The target is a YbaB/EbfC family nucleoid-associated protein from Lutibacter sp.

Target sequence: MFGDLSNMMDKLKEAQQNIEATKQRLHTIIIDEQTNNGAVKVSVTANNEIKSITISEELTDKEEIEDYLVIALNKALSKANEIKETELSAAAKNGMPNIPGMNDFI

Starting minibinder sequence: SPVLERQLRTFRQMIRVLEELARIPGVSEEDRRDLRRMIRRFRRIVEEMERREEAISESEFYIAIHDFYLLVVKVLLALRNQ

Predicted starting complex, target first:
């Protein structure tokens, strides 16, 4: 009697759990980037958290450090965003039950 | 943009469904409040998409659809159990 709706609810709740699990996993995915032959290195998470910045002792020009840092961070965050989009889209799409009328929204 | 037009159409359809559900007399006050909250959320998304002439991200789009179905199925189950 309520089998289809109850089953849909169960699948939607499972998909919600997968989306939340994916959000948590993004904190653990590390993107490393470097510029200036490794003199400027950055690490970020796929959830856009900056984990570390490492600058070679030999690089002392303030403006040069700042310029390479901006480049490295923007590159790392761009890759982080791509990974986040891929992971969350997959979780949201693959977790959707076969619901009548779904094609109307896709 | 074809993507923008599809997303706008989808959100407008979802809003219509939520509005119809919110008008059903048997819907609880809690569920009616949740339906209205989602309508406001989706209207804000539509307004921003129209203002920027820019689609939202794929992940935001499918998460919104997931949230919509979760609430709709919840409300329908509550109505059938009366």
């Amino acid at each position: 009697m309520f089998g289809d709706l109850s089953n849909m609810m169960d699948k939607l709740k499972e998909a919600q759990q997968n989306i939340e699990a994916t959000k948590q996993r993004l904190h653990t995915i590390i993107i490393d980037e470097q510029t200036n032959n490794g003199a400027v290195k950055v690490s970020v998470t796929a959830n856009n958290e900056i984990k570390s910045i490492t600058i070679s002792e030999e690089l002392t020009d303030k403006e040069e450090i700042e310029d390479y840092l901006v480049i490295a961070l923007n590159k790392a965050l761009s890759k982080a965003n791509e990974i986040k989009e891929t992971e969350l889209s997959a979780a949201a799409k693959n977790g959707m039950p076969n619901i009548p009328g779904m094609n109307d929204f896709i | 943009s074809p993507v923008l037009e599809r997303q706008l159409r989808t959100f407008r359809q979802m809003i219509r469904v939520l509005e119809e559900l919110a008008r059903i007399p048997g819907v609880s006050e809690e569920d009616r409040r949740d339906l209205r909250r989602m309508i406001r959320r989706f209207r804000r998304i539509v307004e921003e998409m129209e203002r920027r002439e820019e689609a939202i991200s794929e992940s935001e789009f499918y998460i919104a659809i997931h949230d919509f179905y979760l609430l709709v199925v919840k409300v329908l189950l509550a109505l059938r159990n009366q």

All structures and outcomes here are computed predictions rather than measurements, so real binding may differ.

Adding Glu58 to Asp, Asp67 to Asn and Leu76 to Val to the starting binder is predicted to weaken binding. The shorter Asp58 loses a salt bridge to target Lys93, Val76 hardly reaches target Leu5, and position 67 stays peripheral. Either shortening could be responsible, and the starting design remains the current lead.

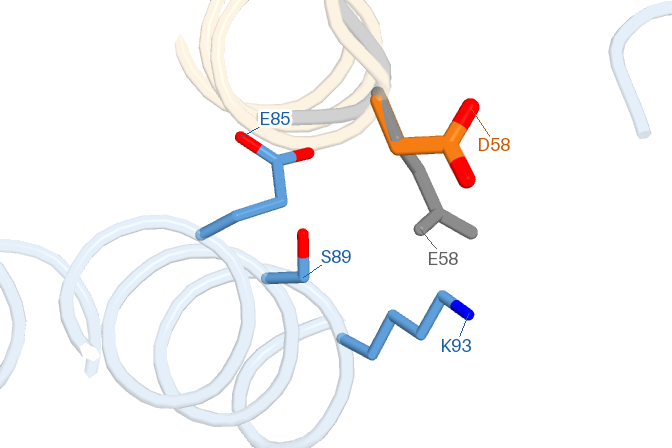
Glu58 to Asp beside target Glu85, Ser89 and Lys93, with the old side chain gray, the new one orange and target residues blue. The close-ups each come from a single predicted structure, whose polar contacts are dashed; the text counts only contacts that most of the models share.

The Leu77 to Glu mutant is expected to bind less tightly than the current lead. Leucine lies against target Leu5, Ser6 and Met9, whereas glutamate only grazes Leu5 and Ser6. A carboxylate is probably a poor match for this greasy patch.

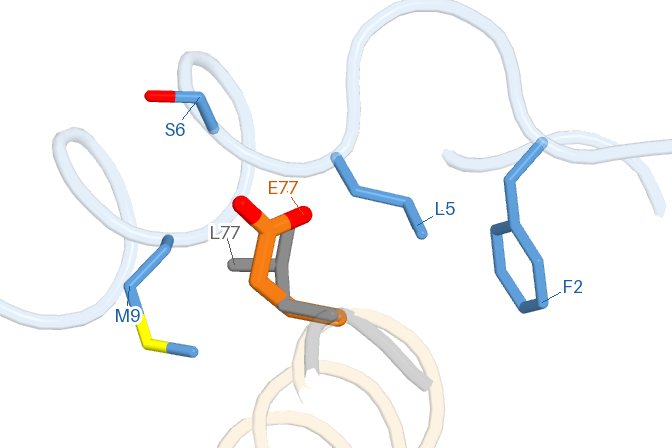
Leu77 to Glu beside target Phe2, Leu5, Ser6 and Met9.

With Leu70 to Tyr in place, the binder is predicted to outperform the current lead, and the edit is kept. Tyrosine retains leucine's contacts with target Met9 and Leu12 and extends to Lys13 and Gln16. Covering more of that helix seems to outweigh the contacts lost at binder His66 and Val73.

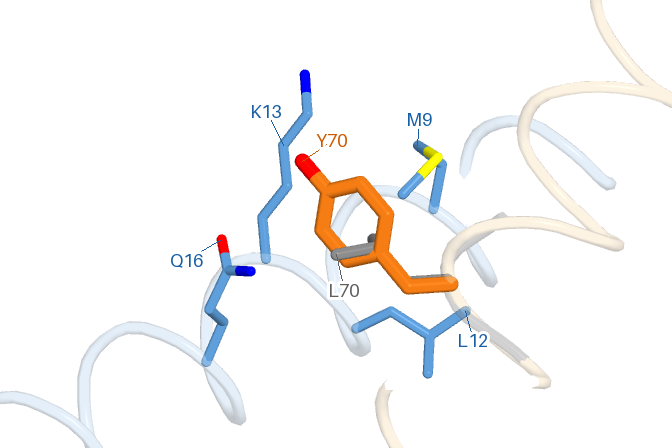
Leu70 to Tyr beside target Met9, Leu12, Lys13 and Gln16.

For the mutant combining Tyr69 to Arg, Val73 to Phe and Leu76 to Thr, the predicted verdict is a severely impaired binder. The original residues cover hydrophobic target side chains, including Leu5, Met8, Leu12 and Phe105. Added charge, bulk or polarity could each disrupt that, but the mutant cannot be placed reliably, so its contacts offer no explanation.

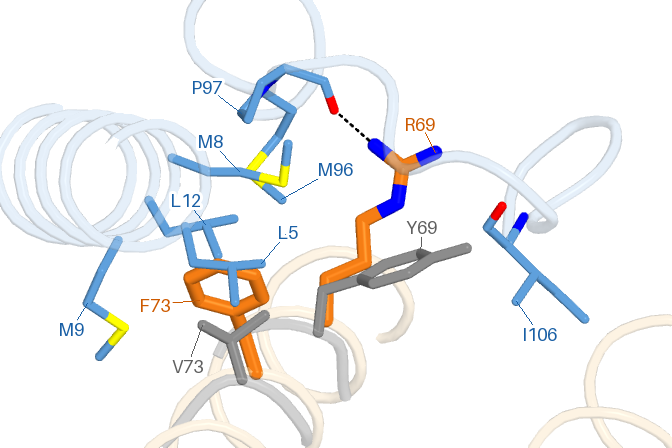
Tyr69 to Arg and Val73 to Phe, with target residues including Met8, Met9, Leu12 and Met96.

When introduced into the current lead, His66 to Phe improves predicted binding and is carried forward. Both rings touch target Leu12, Ala15, Gln16 and Ile19, but phenylalanine also reaches Gly95 and Met96. A nonpolar ring plausibly suits this largely hydrophobic site between two stretches of the target.

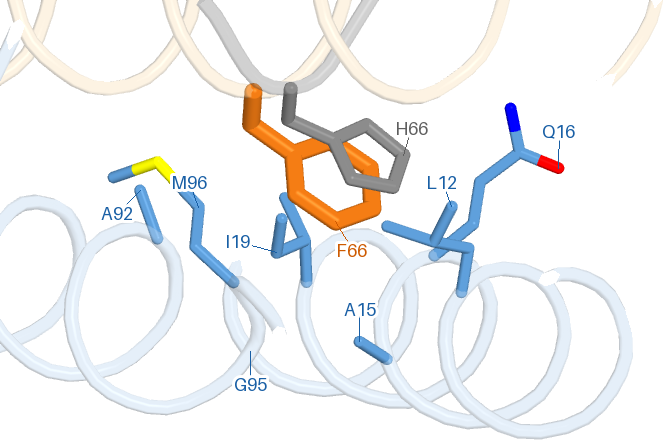
His66 to Phe among target Leu12, Ala15, Gln16, Ile19, Gly95 and Met96.

Adding Glu53 to Gly should leave predicted binding about the same. Neither residue makes a lasting contact with the target from this binder loop, and the edit is not kept.

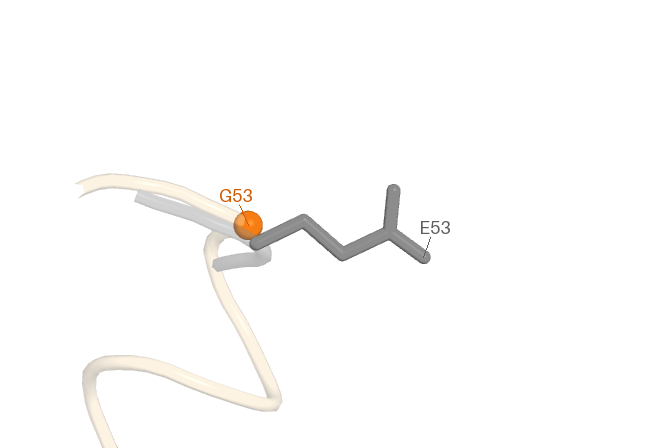
Glu53 to Gly, with no target residue near enough to draw.

The mutant with Gln13 to Lys, Tyr70 to Met and Val73 to Ile is expected to bind less tightly than the current lead. Lys13 adds a hydrogen bond to the backbone of target Asp104, and Ile73 reaches target Leu5. Met70, however, gives up target Lys13 and Gln16. Losing tyrosine's reach is a likely cost, though this mutant doesn't isolate it.

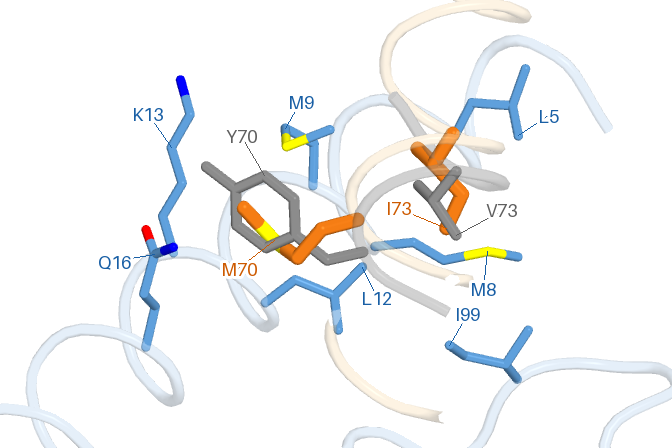
Val73 to Ile and Tyr70 to Met beside target Leu5, Met8, Met9, Leu12, Lys13 and Gln16.

With Tyr70 to Asn in place, the binder is predicted to fall far short of the current lead. Asparagine only brushes target Met9, Leu12, Lys13 and Gln16, and farther away binder Ser57 loses its hydrogen bond to target Glu85. A small polar group apparently cannot replace the ring's broad surface.

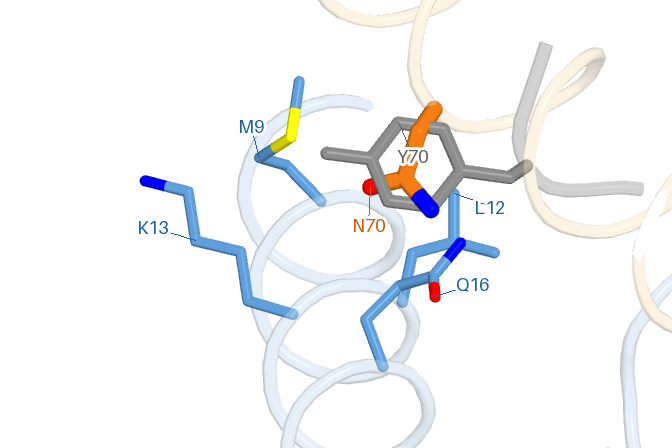
Tyr70 to Asn beside target Met9, Leu12, Lys13 and Gln16.

For Arg6 to Asp, Phe66 to Leu and Val73 to Ile together, the prediction is an impaired binder. Leu66 lets go of target Ile19 and Gly95, while Ile73 gains target Leu5 but loses Met9 and Leu12. Asp6 drops what was only a glancing contact. Thinner hydrophobic packing may be the cause, but the edits can't be separated here.

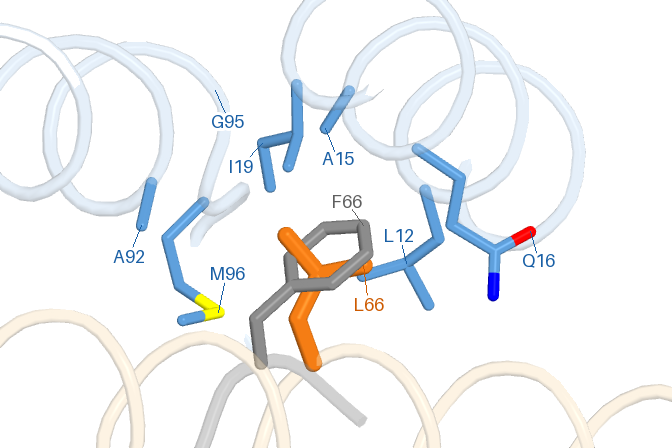
Phe66 to Leu among target Leu12, Ala15, Gln16, Ile19, Gly95 and Met96.

When introduced together, Arg6 to Thr, Gln13 to Ile and Tyr62 to Leu greatly impair predicted binding. Ile13 loses glutamine's contact with target Phe105, and binder Glu58 ends up near the like-charged target Glu85. Yet Leu62 keeps target Lys93 and Met96 and adds Ala92, and position 6 remains marginal, so the contacts only partly explain such a large drop.

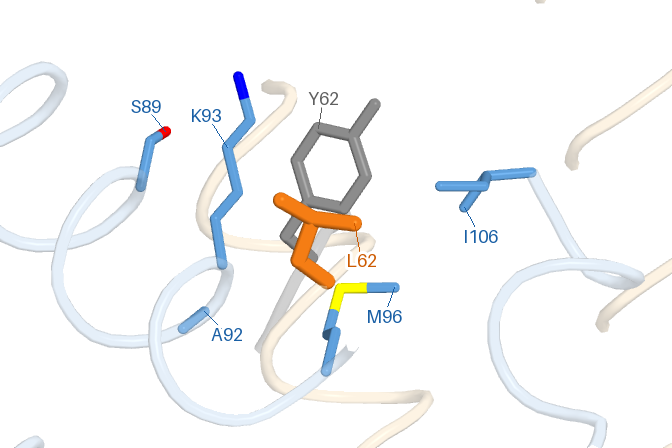
Tyr62 to Leu beside target Ser89, Ala92, Lys93, Met96 and Ile106.

Adding Glu58 to Thr, Tyr62 to Trp and Phe66 to Ser is expected to make binding weaker. Ser66 hydrogen-bonds to target Gln16 but abandons the ring's hydrophobic contacts. Thr58 scarcely meets target Glu85 and Ser89, and Trp62 trades target Met96 for Ala92 and Ile106. The new contacts probably don't repay the lost packing.

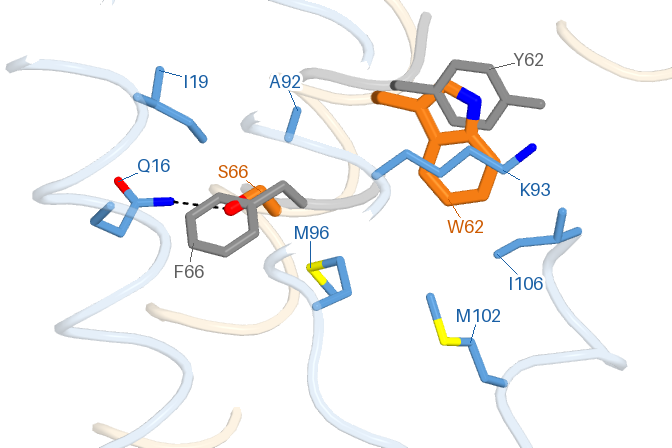
Phe66 to Ser and Tyr62 to Trp, with target Gln16, Ile19, Ala92, Lys93, Met96 and Ile106.

The mutant with Gln13 to Arg, Tyr62 to Asp and Tyr69 to Phe is predicted to bind more tightly than the current lead, and all three edits are kept. Arg13 stays against target Phe105 and hydrogen-bonds to the backbone of Asp104 and Phe105. Asp62 gives up target Met96 but gains a hydrogen bond to Ser89 and a salt bridge to Lys93. Phe69 still touches target Met96, Ile99 and Met102, while losing Phe105, Ile106 and a hydrogen bond to the Met102 backbone. This result alone can't assign the credit.

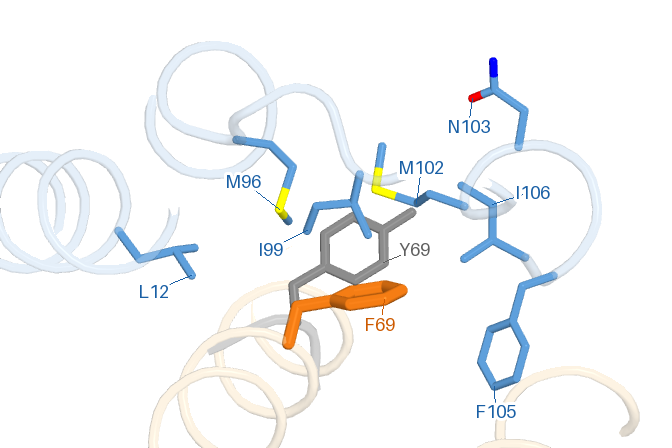
Tyr69 to Phe among target Met96, Ile99, Met102, Phe105 and Ile106.

With only Val73 to Ile in place, the binder is predicted to match the current lead. Isoleucine adds target Leu5 to valine's Met8, Met9 and Leu12 without evident benefit, so valine stays. This suggests that the earlier mutants containing Ile73 suffered mainly from their other edits, although the background differed.

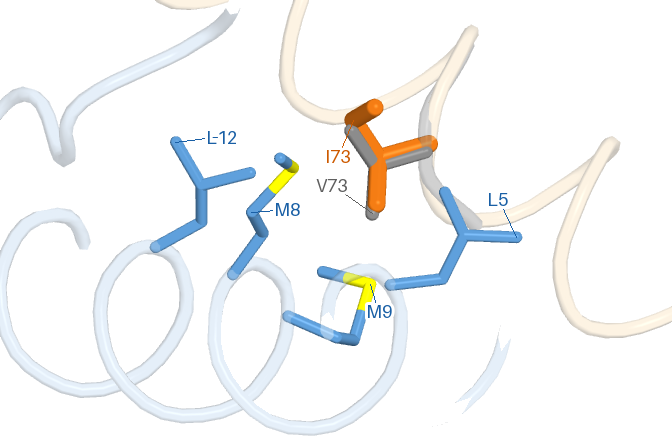
Val73 to Ile beside target Leu5, Met8, Met9 and Leu12.

For Ser59 to Ala, the computed verdict is an equivalent binder, and serine is retained. Alanine loses the side-chain hydrogen bond to target Glu85 but preserves the backbone one, and still rests against Glu85, Leu88 and Ser89. The hydroxyl looks dispensable.

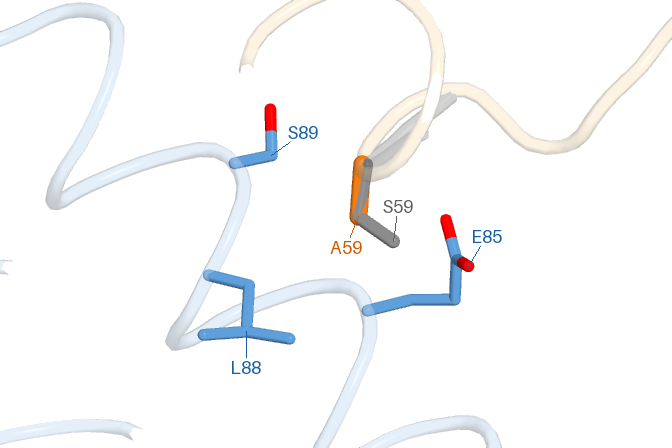
Ser59 to Ala beside target Glu85, Leu88 and Ser89.

When introduced alone, Arg13 to Tyr impairs predicted binding. Tyrosine still meets target Phe105 but makes no hydrogen bonds to the backbone there, and binder Thr10 and Val17 lose their contacts nearby. Arginine's value probably lies in holding that backbone as well as lying against the ring.

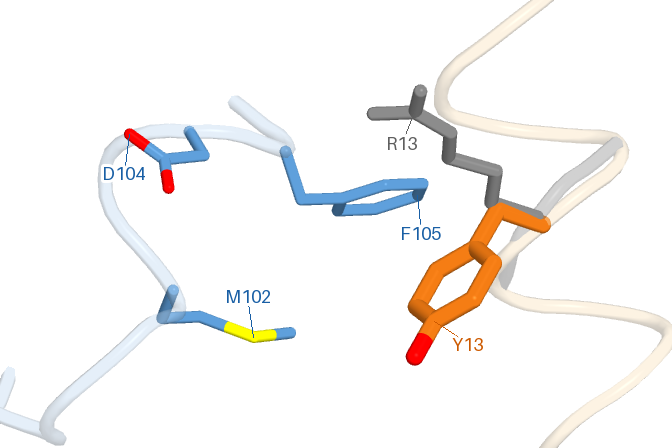
Arg13 to Tyr beside target Met102, Asp104 and Phe105.

Adding Glu58 to Arg, Phe66 to Tyr and Phe69 to Asp is predicted to make binding much weaker. Arg58 loses the salt bridge to target Lys93, and Tyr66 exchanges target Met96 for hydrogen bonds to the backbone of Leu12 and Gln16. Asp69 keeps target Ile99 but loses Met96 and Met102. A charge in that hydrophobic patch is the main suspect, though it isn't tested alone.

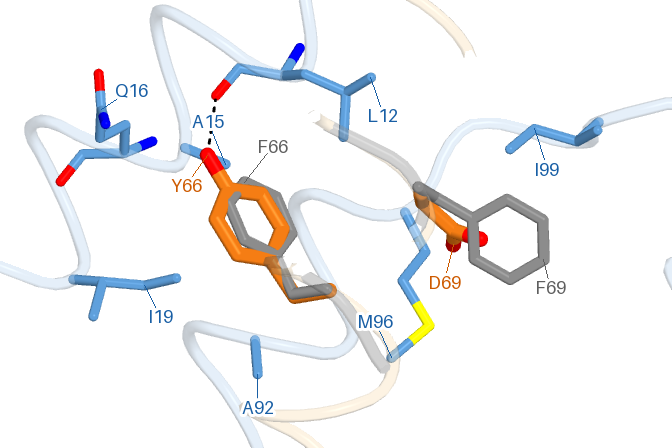
Phe66 to Tyr and Phe69 to Asp among target Leu12, Gln16, Ile19, Met96 and Ile99.

The single Glu58 to Arg mutant is expected to bind about as well as the current lead, and is not kept. Its backbone hydrogen bond to target Glu85 and contact with Ser89 survive, while binder positions 58 and 62 both lose their salt bridges to target Lys93. Those bridges seem to matter little, and the previous mutant's drop likely comes from position 66, position 69 or both.

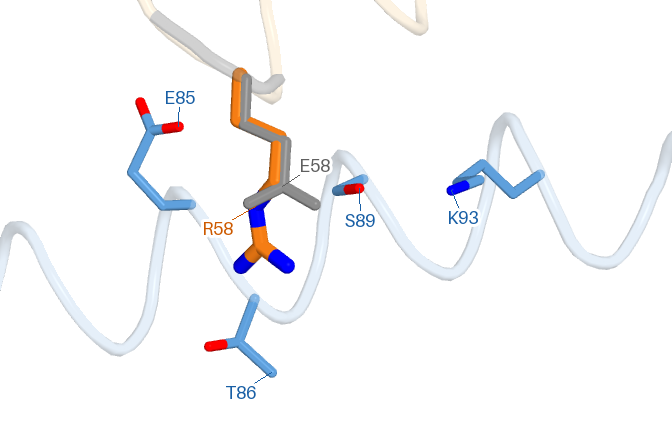
Glu58 to Arg beside target Glu85, Thr86, Ser89 and Lys93.

With Asp62 to Tyr in place, the binder is predicted to underperform the current lead. The restored tyrosine touches target Lys93 but loses the salt bridge, along with the hydrogen bond and packing at target Ser89. Since the bridge looked expendable in the previous mutant, the Ser89 interaction may be aspartate's more important contribution.

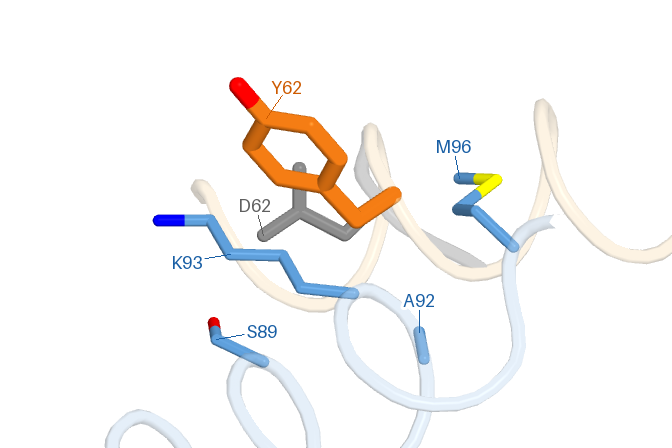
Asp62 to Tyr beside target Ser89, Ala92, Lys93 and Met96.

The best design overall carries Gln13 to Arg, Tyr62 to Asp, His66 to Phe, Tyr69 to Phe and Leu70 to Tyr. It is predicted to bind far better than the start, with a confidently modelled interface.

Final sequence: SPVLERQLRTFRRMIRVLEELARIPGVSEEDRRDLRRMIRRFRRIVEEMERREEAISESEFDIAIFDFFYLVVKVLLALRNQ

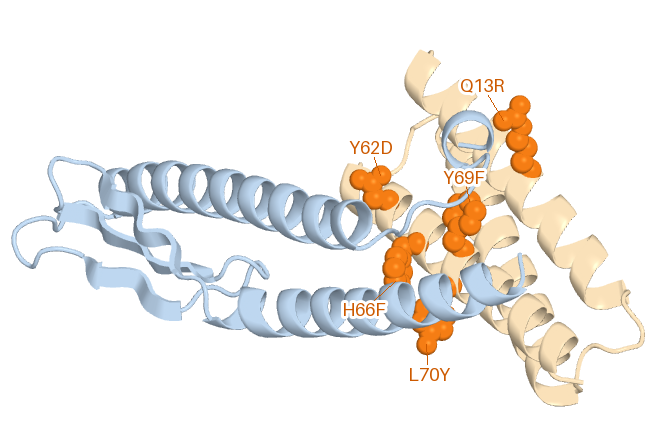
The final complex, with the target pale blue, the binder pale orange and side chains that differ from the start as orange spheres.

For this target, the predictions favor a broad hydrophobic face on the binder's third helix. Phe66 spans target Leu12, Ile19 and Met96, Tyr70 covers the helix from target Met9 to Gln16, and an aromatic at 69 meets target Met96, Ile99 and Met102. Valine or isoleucine at 73 and leucine at 77, probably also at 76, continue that face toward target Leu5.

Around this core, the predictions prefer Arg13 to hold the backbone of target Asp104 and Phe105, and Asp62 beside target Ser89 and Lys93. Binder positions 53, 58 and 59 tolerate the single edits tried. The main thing to avoid is shrinking or charging the hydrophobic face, since every mutant that does so at 66, 69, 70, 76 or 77 is predicted to bind less well, although only 70 and 77 show this through single edits.